# Tuning an antibody Fv against the quinol monooxygenase YgiN

The target was YgiN from Rhodococcus: MVRELAQIDVDAGTADSFEAAVGRAVALFDATAGCTGIRLYRSVEVPNRYWLVVEWGTIDQHTEFRNSPTFGHWRVLVGEFFAASPVVEHLDQVVLGF

The starting antibody had these heavy and light variable domains: VH: QVQLVQSGAEVKKPGSSVKVSCKASGGYFEIGTYSWVRQAPGQGLEYLGEVQVLLERLNYNKKFKGRVTITADKSTSTAYMELSSLRSEDTAVYYCARWEYDYYEPFDYVNYWGQGTMVTVSS VL: DVVMTQSPLSLPVTLGQPASISCRSSQSLLDHRGNNLLNWFQQRPGQSPRRLIYKASKRDSGVPDRFSGSGSGTDFTLKISRVEAEDVGVYYCMQDLQKPYTFGQGTKLEIK

Predicted starting complex, target first:
Amino acid sequence: MVRELAQIDVDAGTADSFEAAVGRAVALFDATAGCTGIRLYRSVEVPNRYWLVVEWGTIDQHTEFRNSPTFGHWRVLVGEFFAASPVVEHLDQVVLGF
Amino acid sequence: QVQLVQSGAEVKKPGSSVKVSCKASGGYFEIGTYSWVRQAPGQGLEYLGEVQVLLERLNYNKKFKGRVTITADKSTSTAYMELSSLRSEDTAVYYCARWEYDYYEPFDYVNYWGQGTMVTVSS
Amino acid sequence: DVVMTQSPLSLPVTLGQPASISCRSSQSLLDHRGNNLLNWFQQRPGQSPRRLIYKASKRDSGVPDRFSGSGSGTDFTLKISRVEAEDVGVYYCMQDLQKPYTFGQGTKLEIK
């Protein structure tokens, strides 16, 4: 299992619209093979900054998503709101707390 | 590679309607925005409107005041433009153009054009 | 609507020589990200338009590097460093900052 962590900055004044668009995209991720979770967090410190966390069974499943029509649908739903290119990395869990 | 193939030339009488098709092959139809642009003989290019297929988002050039109807059929990967109440000045080549986000550049678009459809409006 | 004005409207050019086409918009084409939303299209005789340049200066895929775009705000230029026979056609600027998208009148490039 890997977690995709995406920093997303959105254009000023679009925060509510972006959040609604991500809400509509949840079904796309729910239907995607190997995707086991999606969470959107708003930064407390930085206005218009979000963190998207997506859980993947394998990094190959994330790669298949990036090359799929479903990724295109994601971009159509949310891409207009991006102030900059999202910054993405993949994380392994190394310590399990609670 | 996306290819756009439009329906054939049409000759119409004033007051009638024309519906031009634009069939997309290669790629994924729903991620595309399909614009319509016309060119009267010896004239420049004029935007009519567009549809983003997934969002069902329409935009029309208000110059045409409701005479243009743009639709898309996901099952056949085909976009349509219908122009009603035809006049002789509507004689033009009608182009469809597809726009989609670039895979690598989030704010860039890839652009494709159909071959054009000649519509002649005459008595 | 944004008015796009091209000059010249007719451009006879000697083969191998440079060509320059000007486009002026009635309002700034700069978006909130700092991009100039100005496109250049080429239409060869009997063909569909083909995008050459977007965002004022970026070449589209497969466009030869003899084509370059420049400018900002309201004043833009398309340059061809050495005109070839295949460059004959009509060139249009287009703004995609706001709808309806609008085109310049066109510049007909001919070999003299």
């Amino acid at each position: 299992m890997v977690r995709e962590l995406a920093q997303i900055d959105v254009d000023a004044g679009t925060a509510d619209s972006f959040e609604a668009a991500v809400g509509r995209a949840v079904a796309l991720f729910d239907a995607t093979a190997g995707c086991t979770g999606i969470r959107l967090y708003r930064s407390v410190e930085v206005p218009n900054r979000y963190w998207l966390v997506v859980e993947w069974g394998t990094i190959d499943q994330h790669t298949e998503f990036r090359n799929s029509p479903t990724f295109g649908h994601w971009r159509v739903l949310v891409g207009e709101f991006f102030a900059a290119s999202p910054v993405v990395e993949h994380l392994d869990q190394v310590v399990l707390g609670f | 590679q996306v290819q756009l193939v439009q329906s054939g030339a049409e000759v119409k009488k004033p007051g009638s309607s024309v519906k031009v098709s634009c069939k997309a092959s290669g790629g994924y139809f729903e991620i595309g925005t399909y614009s319509w642009v016309r060119q009267a003989p010896g004239q420049g290019l004029e935007y009519l409107g567009e549809v983003q297929v997934l969002l069902e988002r329409l935009n029309y050039n208000k110059k045409f005041k409701g005479r243009v109807t743009i639709t898309a059929d996901k099952s056949t990967s085909t976009a349509y433009m219908e122009l009603s109440s035809l006049r002789s000045e509507d004689t033009a080549v009608y182009y469809c153009a597809r726009w989609e986000y670039d895979y690598y550049e989030p704010f860039d678009y890839v652009n494709y054009w159909g071959q054009g459809t000649m519509v002649t409006v005459s008595s | 609507d944004v008015v796009m004005t091209q000059s010249p409207l007719s451009l006879p050019v000697t083969l191998g020589q440079p060509a320059s086409i000007s486009c002026r918009s009635s309002q700034s084409l700069l978006d909130h990200r700092g991009n100039n939303l100005l496109n250049w299209f080429q239409q060869r005789p009997g063909q569909s338009p083909r995008r050459l340049i977007y965002k004022a200066s970026k070449r589209d895929s497969g466009v030869p590097d003899r084509f370059s775009g420049s400018g900002s705000g309201t004043d833009f230029t398309l340059k061809i460093s050495r005109v070839e026979a295949e460059d004959v056609g009509v060139y249009y600027c287009m703004q995609d900052l706001q709808k309806p998208y609008t085109f310049g009148q066109g510049t007909k490039l001919e070999i003299k």

The site centred on a largely helical stretch of the target from R66 to E80, with loop residues D11 and F82 to S85 alongside. In the starting design, heavy CDR-H1 lay against target P69, G72 and H73, and CDR-H2 covered H73, V76 and L77 and reached E80. CDR-H3 met target R75, V76 and the following loop, while light CDR-L1 bonded to D11 and the backbone of E80 and F82.

Antibody residues are labelled heavy or light and numbered sequentially along each chain. Every structure and outcome here came from prediction, with no affinity measured. Each mutant was compared with the parent sequence, meaning the best design at that point.

1. After heavy L54D, the antibody was predicted to hold the target far more loosely than the parent sequence did. The CDR-H2 leucine had rested against target H73 and V76, whereas the aspartate mutant could not be placed reliably on the target. A charge beside a valine probably gave up water for little in return, and leucine stayed.

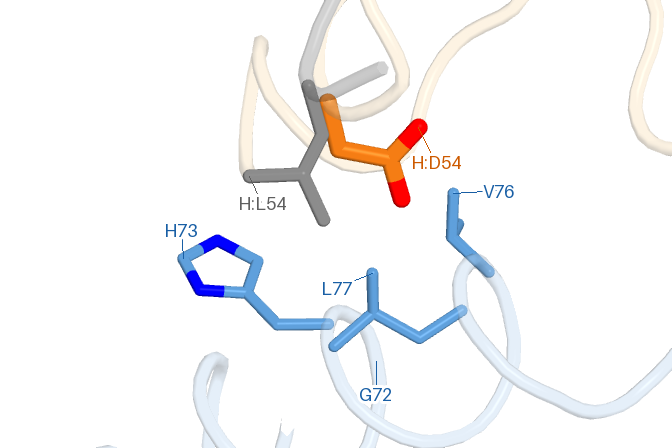
Heavy L54D overlaid on the parent's pose near target H73, V76 and L77, with the old side chain gray, the new one orange and target residues blue. Here and below, any dashes link polar atoms that lie close in one sampled model; the text counts only contacts that most of the models share.

2. For heavy L55Y, the computed binding outlook was strongly negative. This neighbouring leucine had covered target V76 and L77, and with tyrosine no trustworthy arrangement of the complex emerged. The greasy patch may have suited a compact aliphatic group better than a long ring with a polar tip. The mutation was dropped.

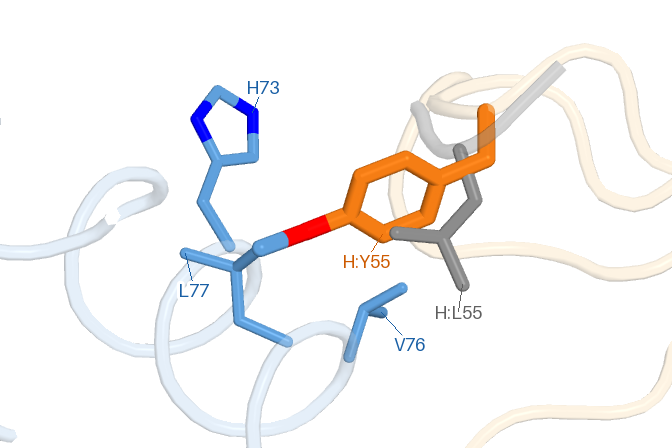
Heavy L55Y beside target H73, V76 and L77.

3. With heavy Y28L present, modelled binding appeared essentially unaffected. The CDR-H1 tyrosine had leaned on target P69, and leucine touched both P69 and H73. Elsewhere, heavy E30 settled against target H73, and heavy Y103 gained hydrogen bonds to the backbone of R66 and N67. The extra contacts brought no clear benefit, so tyrosine remained.

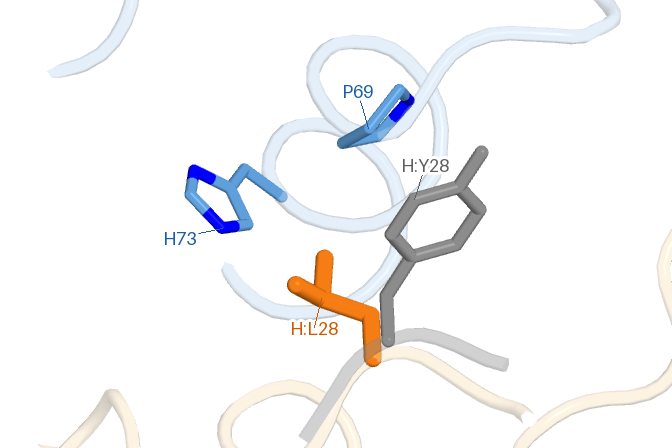
Heavy Y28L beside target P69 and H73.

4. For this antibody, heavy L54I was predicted to help binding. Isoleucine met target H73 and V76 just as leucine had, and heavy Y103 gained a hydrogen bond to the backbone of target R66. That bond had also appeared with heavy Y28L, to no advantage, so the contacts did not fully explain the gain. Branching closer to the backbone may have improved the fit while keeping the position nonpolar. This mutant became the parent sequence.

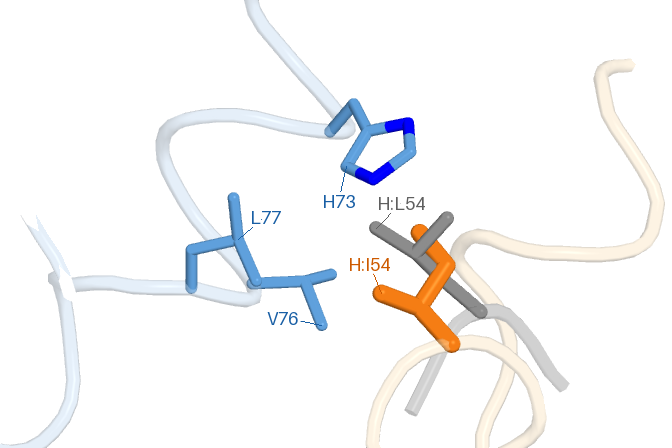
Heavy L54I with target H73, V76 and L77.

5. After heavy I31F, the modelled grip on the target was much looser than that of the parent sequence. There, the CDR-H1 isoleucine had sat against target G72. Phenylalanine spread across P69, G72, H73 and V76, while heavy Q52 lost its contact with V76. Glycine lets a partner approach a helix closely, and a large ring there may have crowded out neighbouring contacts. Isoleucine was kept.

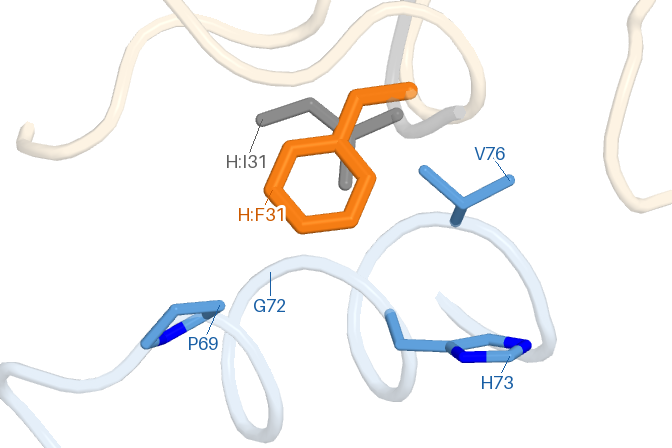
Heavy I31F with target P69, G72, H73 and V76.

6. Heavy L55R had a sharply negative predicted outlook for binding. Leucine had packed against target V76 and L77. Arginine kept the L77 packing, hydrogen-bonded to the backbone of both and formed a salt bridge with E80, but it also came near the positive charge of target R24. Heavy Y103 lost its hold on target R66 as well. Repulsion and poorer nonpolar cover plausibly outweighed the new bonds, and the mutant was set aside.

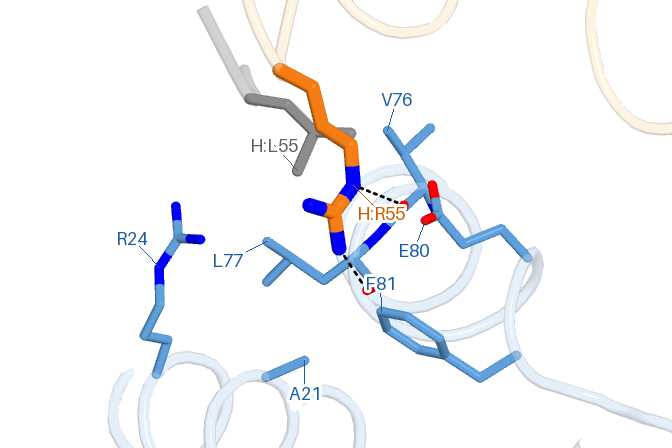
Heavy L55R among target R24, V76, L77 and E80.

7. In the presence of heavy Y103W, computed binding looked about the same. The CDR-H3 tyrosine had lain against target R66 and N67, hydrogen-bonding to N67 and to the R66 backbone. Tryptophan instead covered N67, S68 and F71 and bonded to R66 through its own backbone. This seemed an even trade, and the parent sequence stood.

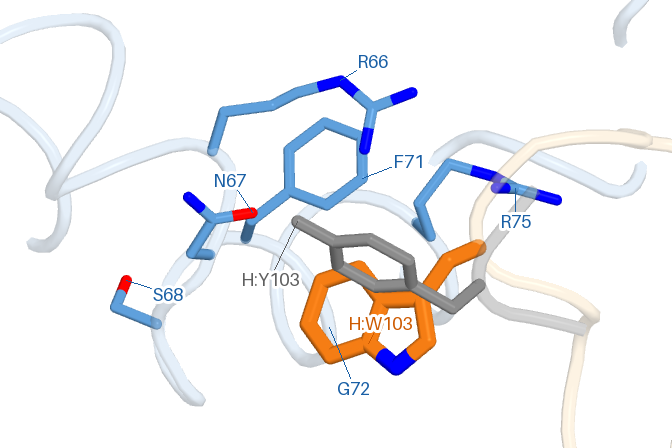
Heavy Y103W near target R66, N67, S68 and F71.

8. Heavy Q52L was predicted to hinder binding severely. The CDR-H2 glutamine had touched target V76, and the leucine mutant found no convincing way to sit on the target. That contact did not explain the loss, since leucine would ordinarily suit a valine. The amide may have supported the shape of the antibody's loops, and glutamine was retained.

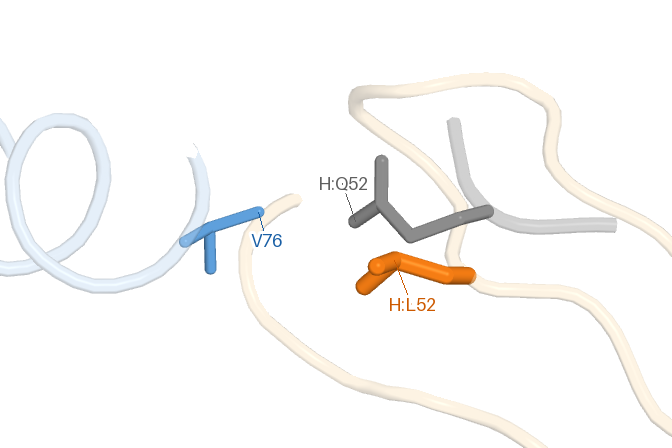
Heavy Q52L beside target V76.

9. After heavy F107G, the antibody was expected to hold on far more weakly than the parent sequence. The CDR-H3 ring had rested on target F82 and A84, whereas glycine only grazed R75. Heavy D102 also lost its backbone hydrogen bond to target R75, and heavy Y103 came away from R66. Removing the ring probably cost both a hydrophobic anchor and some loop rigidity, so phenylalanine stayed.

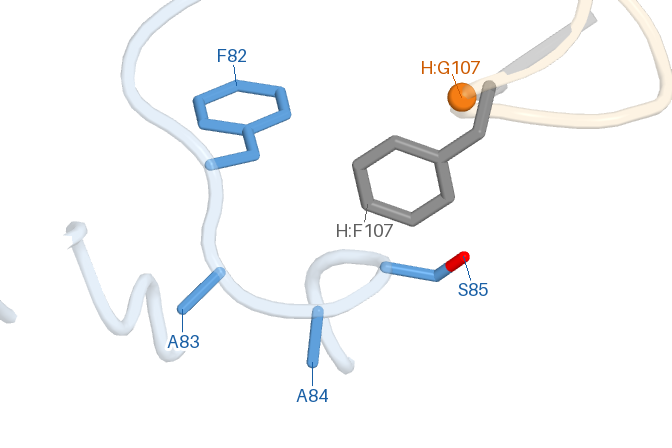
Heavy F107G with target F82, A83, A84 and S85.

10. The modelled binding outlook for heavy Y101N was strongly negative. This CDR-H3 tyrosine had lain along target R75 and G79 and bonded to the E80 backbone. Asparagine made no lasting contact, and the antibody shifted: heavy Y103 moved from target R66 to E80, heavy Y104 met R75 and F82, and heavy D102 lost its bond to R75. A short polar side chain was perhaps unable to brace the loop against the helix. The mutation was discarded.

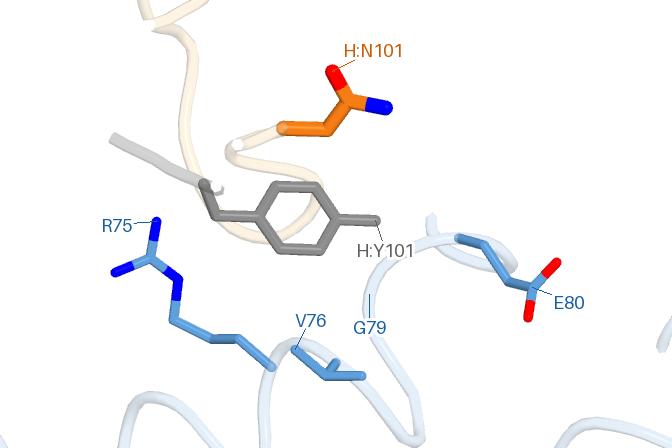
Heavy Y101N with target R75, V76, G79 and E80.

11. With heavy R57H in place, predicted binding appeared diminished. The CDR-H2 arginine had formed a salt bridge with target E80, which histidine scarcely reached. Being shorter and mostly uncharged at neutral pH, histidine was probably a poor partner for the glutamate. Arginine was kept.

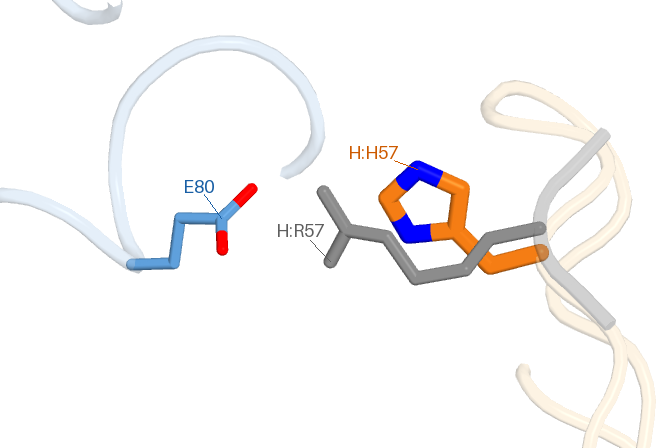
Heavy R57H beside target E80.

12. Heavy I31L was computed to be roughly neutral for binding. Leucine sat on target G72 as isoleucine had, although heavy Y103 lost its contacts with target R66. The position apparently tolerated another aliphatic side chain of the same size, but the parent sequence was left unchanged.

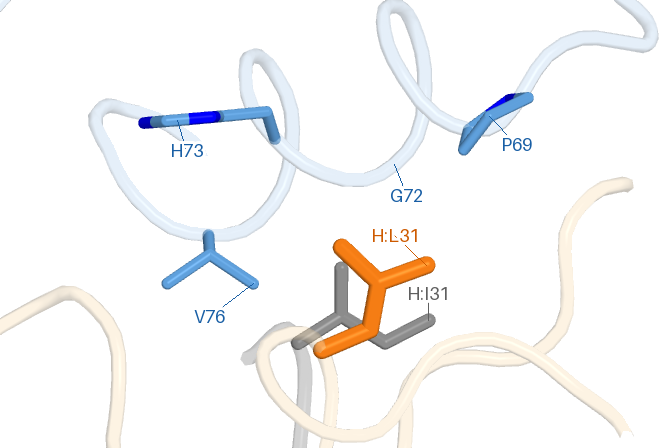
Heavy I31L near target P69, G72, H73 and V76.

13. After heavy Y103Q, the antibody was predicted to hold the target more tightly than the parent sequence did. Glutamine gave up the tyrosine's packing against target R66 and N67 but kept a hydrogen bond to N67. The bond to the R66 backbone gave way to one between glutamine's own backbone and R66, and heavy Y28 gained a hydrogen bond to target H73. Since tryptophan had changed little, this polar edge may have rewarded flexible hydrogen bonding more than aromatic surface. The mutation joined heavy L54I in the parent sequence.

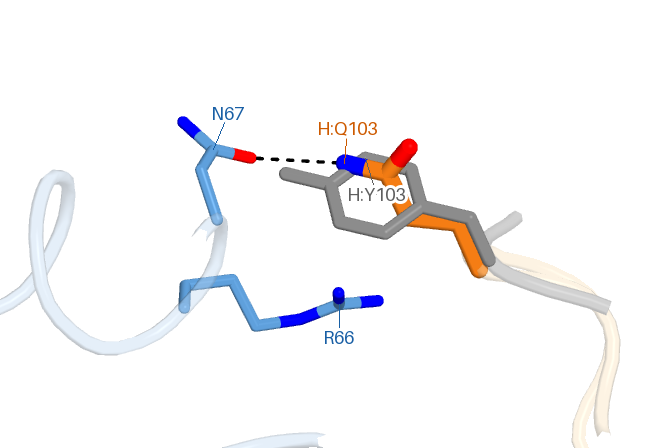
Heavy Y103Q beside target R66 and N67.

14. For heavy Y101L, the predicted binding outlook was neutral. In the new parent sequence, tyrosine touched target R75, V76 and G79. Leucine kept only R75, to which heavy E105 added a hydrogen bond from its backbone. Set against the asparagine result, this suggested that nonpolar bulk mattered more here than the ring or its hydroxyl. With no gain, tyrosine stayed.

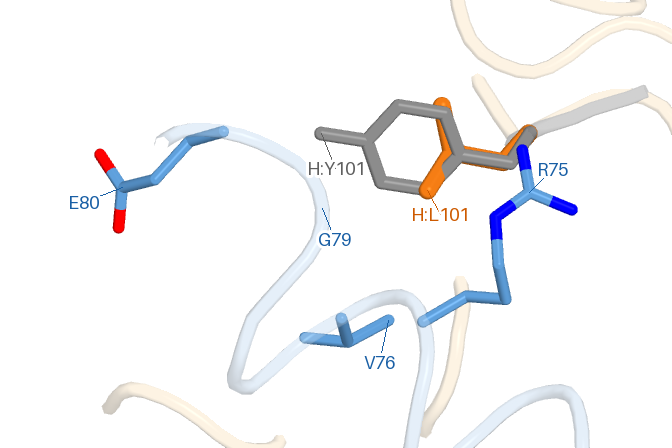
Heavy Y101L near target R75, V76, G79 and E80.

15. In the presence of heavy L55K, modelled binding appeared greatly diminished. Leucine had been resting on target V76, and the lysine mutant gave no dependable placement. As with arginine, a positive charge near a nonpolar patch and target R24 was a possible cause, though no contacts could confirm it. Leucine remained.

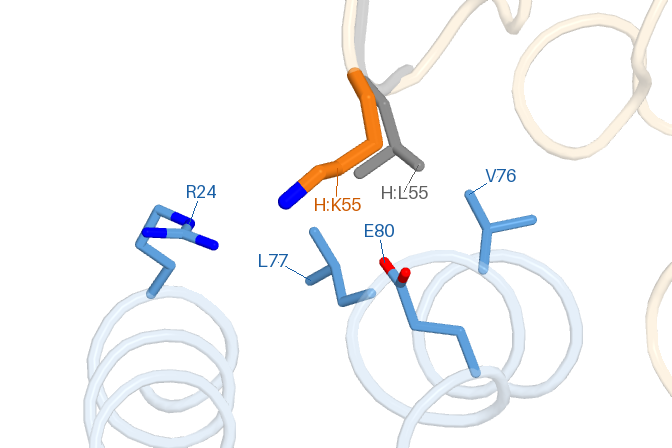
Heavy L55K overlaid on the parent's pose near target R24, V76, L77 and E80.

16. Heavy I31Y was expected to hinder binding greatly. Isoleucine had touched target G72 and V76, and tyrosine added P69 and H73, with a hydrogen bond to the P69 backbone. Meanwhile heavy Y28 lost its bond to target H73, and heavy Q52 lost contact with V76. The echo of phenylalanine suggested that a ring here made its contacts at its neighbours' expense. The mutation was not carried forward.

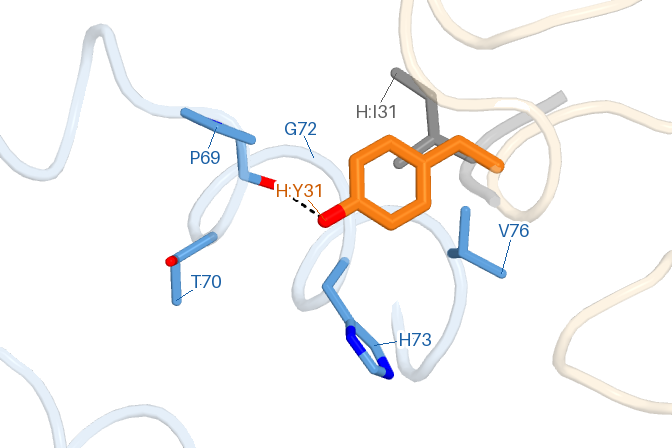
Heavy I31Y with target P69, G72, H73 and V76.

The best design was mutant 13, carrying heavy L54I and Y103Q. Its predicted binding was far better than that of the starting design, with moderate confidence in the modelled interface.

Its sequence was: VH: QVQLVQSGAEVKKPGSSVKVSCKASGGYFEIGTYSWVRQAPGQGLEYLGEVQVILERLNYNKKFKGRVTITADKSTSTAYMELSSLRSEDTAVYYCARWEYDQYEPFDYVNYWGQGTMVTVSS VL: DVVMTQSPLSLPVTLGQPASISCRSSQSLLDHRGNNLLNWFQQRPGQSPRRLIYKASKRDSGVPDRFSGSGSGTDFTLKISRVEAEDVGVYYCMQDLQKPYTFGQGTKLEIK

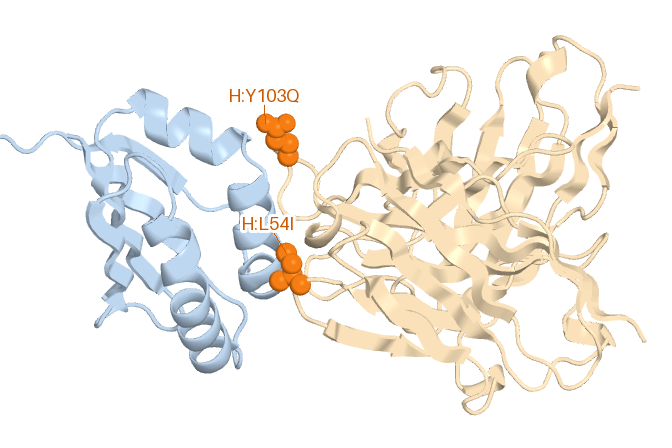
The final complex, with the target pale blue, the antibody pale orange and the side chains from heavy L54I and Y103Q as orange spheres.

The predictions favored compact aliphatic side chains over the target helix from G72 to L77: isoleucine at heavy 54, leucine at heavy 55 and either one at heavy 31. They also favored keeping heavy Q52 against target V76 and heavy R57 paired with E80. In CDR-H3, they preferred tyrosine or leucine at heavy 101 against target R75, glutamine at heavy 103 by R66 and N67, and phenylalanine at heavy 107 on F82 and A84. The backbones of heavy D102 and P106 bonded to target R75, and light H32 and R33 held D11, but these positions were never mutated.

The changes to avoid, by the same predictions, were aromatic rings at heavy 31 or 55, aspartate at 54, positive charge at 55 and leucine at 52. Shortening heavy 57 to histidine, 101 to asparagine or 107 to glycine also hurt. A side chain that fitted its patch appeared to be worth more than one that simply touched more of the target.